Side-chain swaps in an antibody Fv against a bacterial monooxygenase

The target was the antibiotic biosynthesis monooxygenase from Herbiconiux, possibly one domain of it: MIHEHAIIAIAPADVPVFENRISAACSILLRSPGCASAEIRPTLDRPGQYLLTVGWASLSDHLETFAASPAATELHDLIGSLFAETPVVVHVEAAS

The starting Fv, numbered sequentially along each chain, was: VH: QVQLQESGPGLVAPSQSLSITCTVSGFSLDTSEINWVRQPPGKGLEWLGMIEGLTFRAYNSALKSRLSISKDNSKSQVFLKMNSLHTDDTARYYCARRGNRWILYWGQGTTLTVSS VL: DIVLTQSPASLSASVGETVTITCRASGNLENALAWYQQKQGKSPQLLVYSASTLADGVPSRFSGSGSGTQYSLKINSLQPEDFGSYYCQHYGKTPKTFGGGTKLEIK

Every structure and outcome here is a computed prediction, and none was measured in a laboratory.

The first candidate was heavy-chain S32N/T55Y/F56N. S32, in CDR-H1, grazed target T86. In CDR-H2, T55 lay against target L63 and A67, and F56 against A72, T73 and H76, all in helices. Placed in the starting design, which was the initial reference, these swaps shifted predicted binding very unfavorably. No reliable pose emerged. Trading a phenyl ring for a small amide may have removed important packing, though the swaps could not be judged separately.

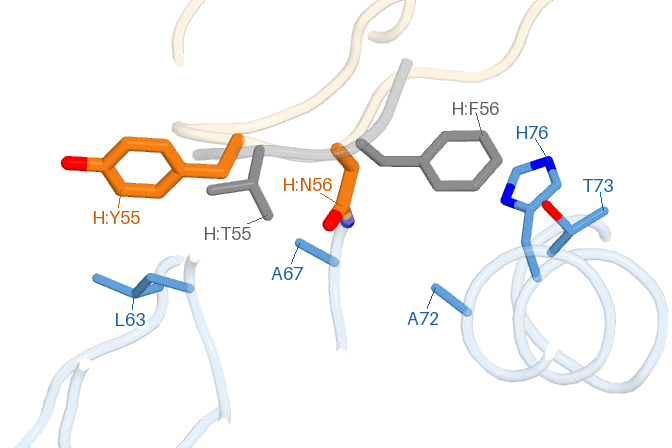
Heavy-chain T55Y/F56N near target L63, A67, A72, T73 and H76, with old side chains gray, new ones orange and target residues blue. Only one of the repeated predictions is pictured each time, with dashes for its possible hydrogen bonds; some don't hold up in repeat predictions, and the text doesn't count them.

Next came heavy-chain E52W, in CDR-H2, where the glutamate hydrogen-bonded to target H76 and T86. In this mutant, predicted binding was diminished. Tryptophan packed against H76, F83 and T86 and bonded only to T86, while heavy-chain T55 lost target A67. The bulky ring may have nudged its own loop out of place.

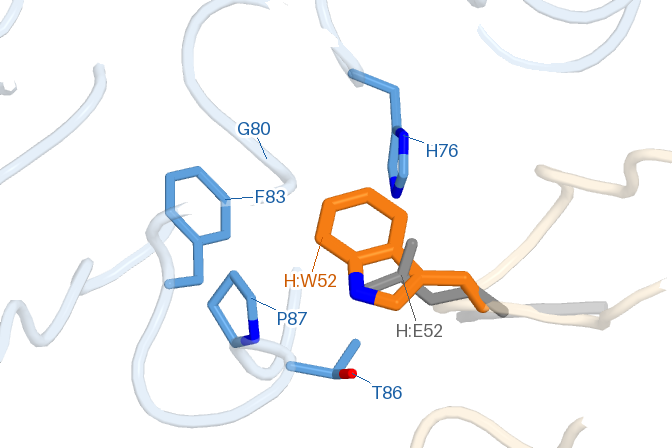
Heavy-chain E52W beside target H76, F83 and T86.

Heavy-chain T31N altered a CDR-H1 residue resting on V88, in a target loop. The computed verdict on this variant was inconsequential. Asparagine also rested on V88, suggesting that either small polar residue could serve, although heavy-chain L54 lost its contact with target L63.

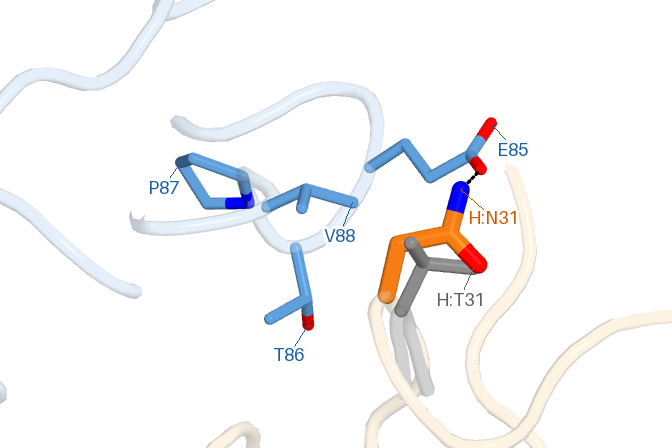
Heavy-chain T31N near target T86, P87 and V88.

Heavy-chain T55V replaced the hydroxyl of the threonine touching target L63 and A67 with a methyl group. It was worth a look because it hardly moved predicted binding. Valine, nearly identical in shape, kept both contacts, so the hydroxyl seemed dispensable. The starting design remained the reference.

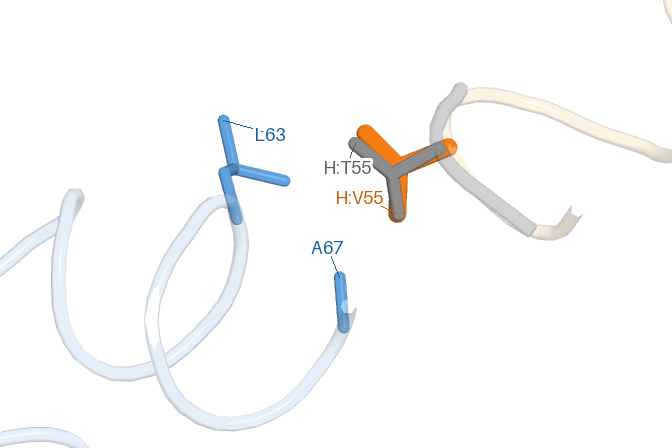
Heavy-chain T55V beside target L63 and A67.

Heavy-chain R98M/G99P/N100E rewrote part of CDR-H3. R98 hydrogen-bonded to the target backbone at G80, S81 and F83, where a helix gives way to a loop. G99 brushed target A84, and N100 brushed F83 and A84. In the reference, these swaps shifted modelled binding sharply for the worse. M98 and E100 held no lasting contact, P99 still only brushed A84, and heavy-chain T31 lost target V88. Methionine cannot donate hydrogen bonds to backbone carbonyls as arginine does, a plausible cause, although proline may also have strained the loop.

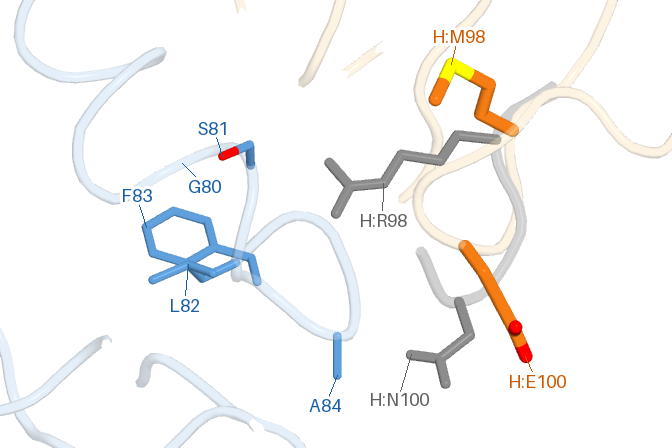
Heavy-chain R98M/N100E near target G80, S81, F83 and A84.

Another candidate paired heavy-chain T31N, at the contact with target V88, with light-chain N31G, at a CDR-L1 position that had no persistent target contact. The double mutant showed enhanced predicted binding and became the reference. Heavy-chain N31 sat on V88, and light-chain G31 still made no stable contact. Since T31N alone had been neutral, the glycine or the pairing probably mattered, but the contacts did not show how.

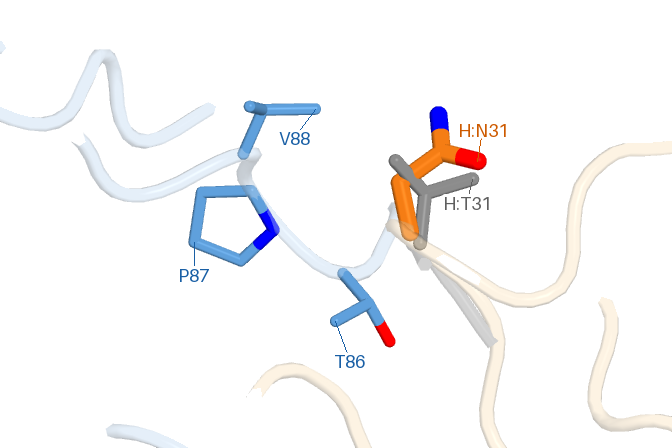
Heavy-chain T31N alongside target T86, P87 and V88.

Heavy-chain E52D/G99H was then combined with light-chain K93I. E52 bonded to target H76 and T86, G99 skimmed A84, and K93, in CDR-L3, lay against D77. The computed verdict was beneficial, and all three swaps were carried forward. The shorter D52 lost its steady contacts, while H99 and I93 touched what their predecessors had. Elsewhere in the heavy chain, N100 gained a backbone-to-backbone hydrogen bond with target A84 and R101 gained packing on S81, though T55 drew away from A67. A better-seated CDR-H3 may explain the gain, but no single swap could be credited.

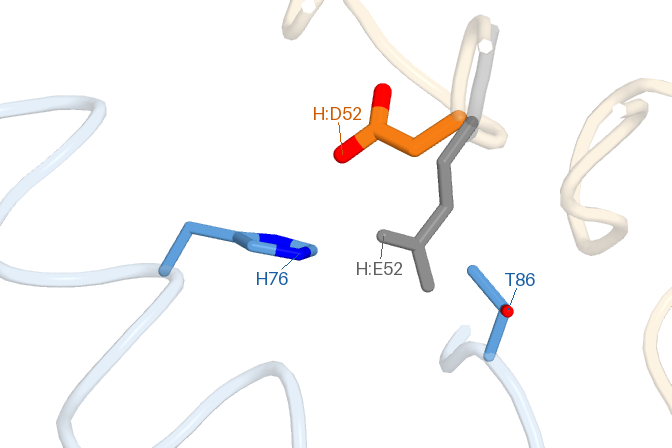
Heavy-chain E52D near target H76 and T86.

Heavy-chain N100L/R101I came with light-chain T94D. N100 held target A84, while R101 formed a salt bridge with D14, bonded to the S81 backbone and packed on S81 and L82. T94 hydrogen-bonded to target D77 through both backbone and side chain. The combination was instructive because it severely impaired predicted binding, leaving no dependable pose. Isoleucine could not form the salt bridge, and an aspartate facing D77 would probably be repelled.

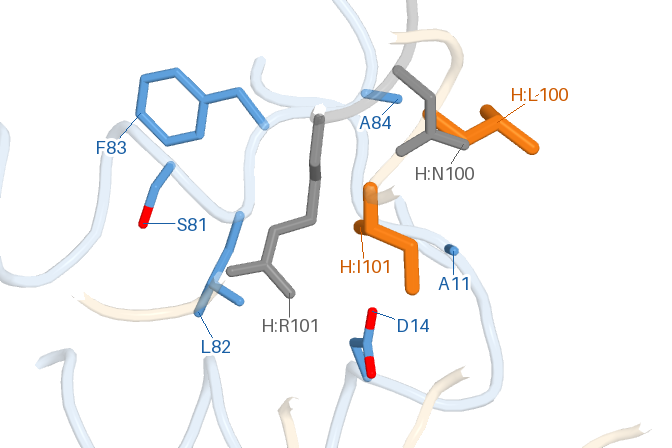
Heavy-chain N100L/R101I near target D14, S81, L82 and A84.

Heavy-chain N31W/R101W put tryptophans in place of the asparagine on target V88 and the arginine reaching D14, S81 and L82. Added to the reference, they shifted predicted binding strongly downward, and the complex had no trustworthy arrangement. Loss of the positive charge, crowding by either ring, or both could have been responsible.

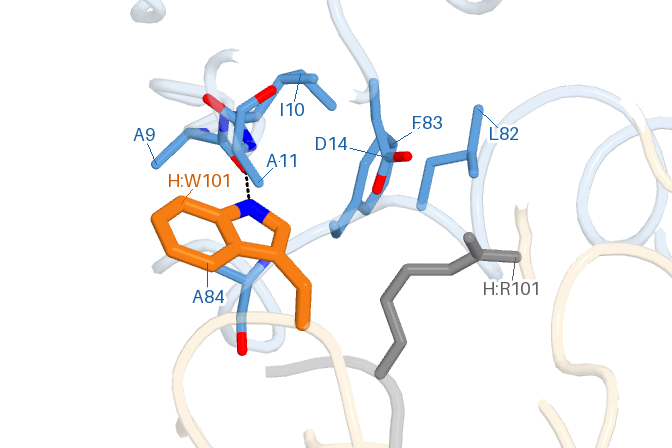
Heavy-chain R101W near target A11, D14, L82 and F83.

Heavy-chain T55F/F56S was joined by light-chain G92L. T55 now only grazed target L63 and A67, F56 covered A72, T73 and H76, and the G92 backbone bonded to S81. This mutant's modelled binding was greatly diminished. F55 packed on L63, but S56 merely skimmed A67 and A72, and L92 lost the hydrogen bond. Heavy-chain M50 gained target H76 and heavy-chain R57 bonded to T73, while heavy-chain L54 lost L63. A ring at 55 apparently could not make up for the losses at heavy-chain 56 and light-chain 92.

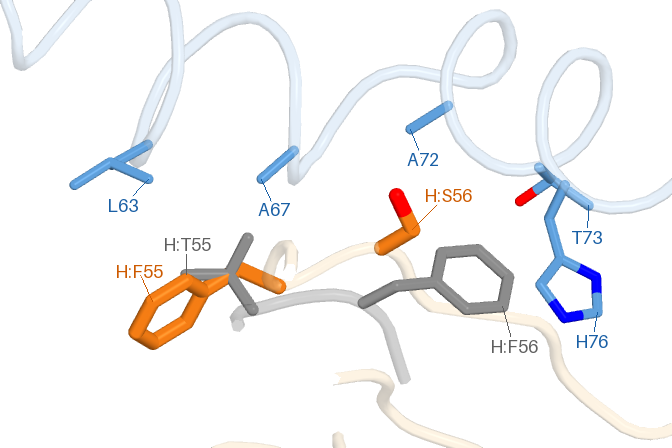
Heavy-chain T55F/F56S near target L63, A67, A72, T73 and H76.

The next candidate was heavy-chain S32N/R101Y with light-chain I93V. S32 lightly touched target T86, R101 paired with D14, and I93 rested on D77. The computed verdict was highly detrimental, with no credible pose. Tyrosine can hydrogen-bond but carries no positive charge, which again pointed to the salt bridge, although S32N had also appeared in an earlier unfavorable candidate.

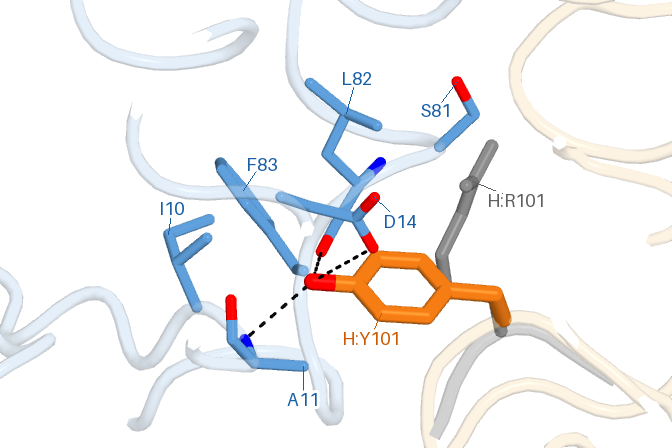
Heavy-chain R101Y near target D14, S81 and L82.

Heavy-chain N31L/T55Y/F56L changed the residues facing target V88, the L63 and A67 pair, and the A72, T73 and H76 patch, respectively. It merited attention because it badly impaired predicted binding. The pose became uncertain. All three new side chains offered nonpolar surface, so hydrophobicity alone seemed insufficient without a matching shape.

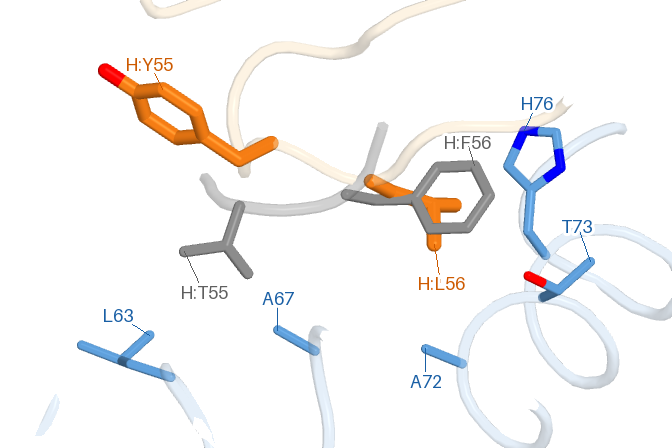
Heavy-chain T55Y/F56L near target L63, A67, A72, T73 and H76.

Heavy-chain N31T/F56L was tried with light-chain T94Q. N31 contacted target V88, F56 lay across A72, T73 and H76, and T94 bonded to D77. In the reference, these swaps shifted predicted binding very unfavorably and gave no settled pose. Threonine at 31 had been tolerated at the start, so suspicion fell on the missing ring or on a glutamine too long to reproduce the bonds to D77.

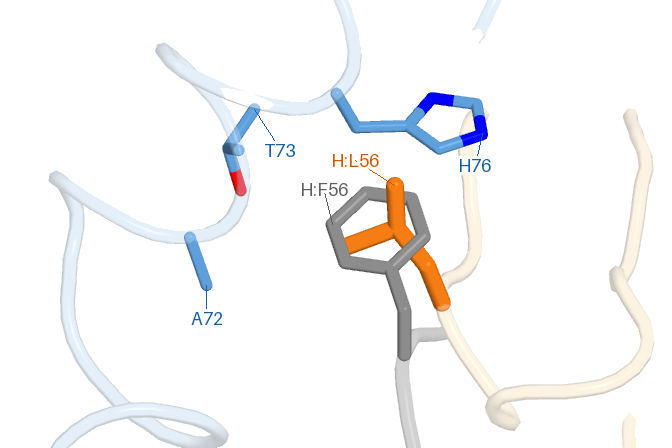
Heavy-chain F56L beside target A72, T73 and H76.

Heavy-chain T55V returned, now in a background where the threonine made only glancing contact with target L63 and A67. The mutant had enhanced predicted binding and became the reference. Valine packed against L63. Its extra methyl group probably restored nonpolar contact that had loosened, which would explain why the swap was neutral earlier, when threonine already packed well.

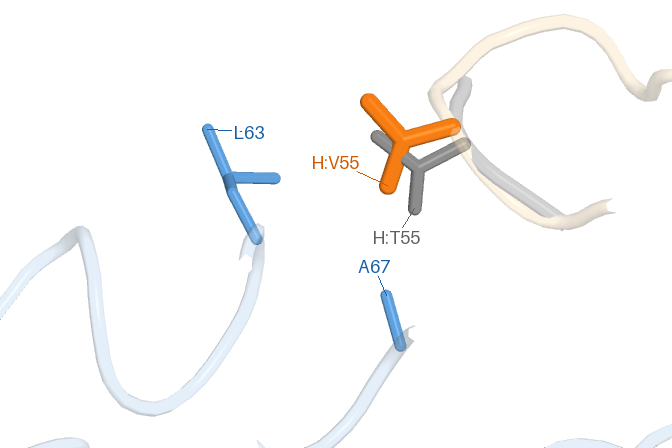
Heavy-chain T55V next to target L63 and A67.

Heavy-chain F56H exchanged the ring lying on target A72, T73 and H76 for a smaller, more polar one. The computed verdict was strongly detrimental, and no reliable pose remained. This swap isolated position 56 and suggested that the patch needed the size and hydrophobicity of phenylalanine, consistent with the poor showing of candidates carrying asparagine, serine or leucine there.

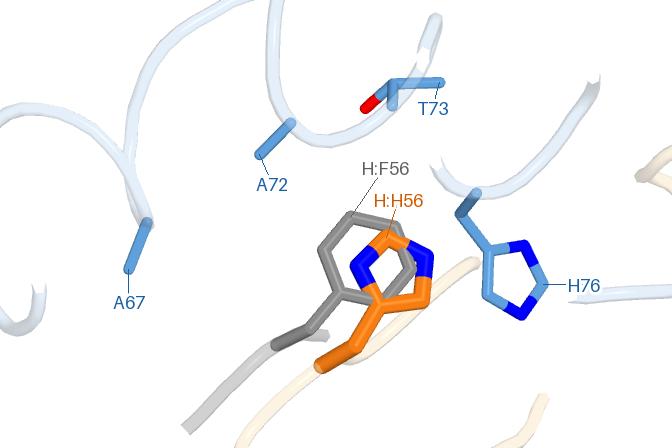
Heavy-chain F56H near target A67, A72, T73 and H76.

The best design carried heavy-chain T31N/E52D/T55V/G99H and light-chain N31G/K93I. It had a confidently modelled interface and far better predicted binding than the start. Its sequence was: VH: QVQLQESGPGLVAPSQSLSITCTVSGFSLDNSEINWVRQPPGKGLEWLGMIDGLVFRAYNSALKSRLSISKDNSKSQVFLKMNSLHTDDTARYYCARRHNRWILYWGQGTTLTVSS VL: DIVLTQSPASLSASVGETVTITCRASGNLEGALAWYQQKQGKSPQLLVYSASTLADGVPSRFSGSGSGTQYSLKINSLQPEDFGSYYCQHYGITPKTFGGGTKLEIK

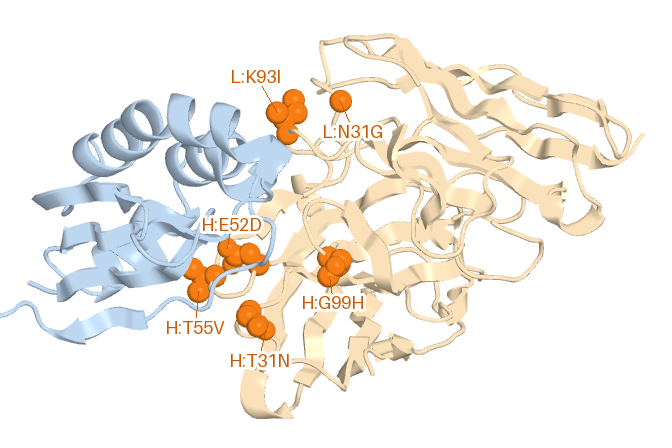
The whole final complex, with the target pale blue, the binder pale orange and side chains that differ from the start as orange spheres.

Overall, the predictions favored nonpolar CDR-H2 side chains that fitted the target's surface: heavy-chain F56 on A72, T73 and H76, a compact V55 on L63, and L54 on L63, V89 and H91. In CDR-H3 they favored R98 bonding to the target backbone at G80, S81 and F83, R101 pairing with D14, and the N100 backbone meeting A84. A small polar residue at heavy-chain 31 sufficed for target V88. The light chain contributed E30 opposite target R21, the G92 backbone at S81, and I93 and T94 at D77.

The clearest things to avoid, by these predictions, were histidine at heavy-chain 56 and tryptophan at heavy-chain 52, each tested alone. Evidence from combined swaps also argued against other replacements of F56, removing either CDR-H3 arginine, placing large rings at heavy-chain 55, and disturbing light-chain G92 or T94, especially by setting a negative charge opposite target D77.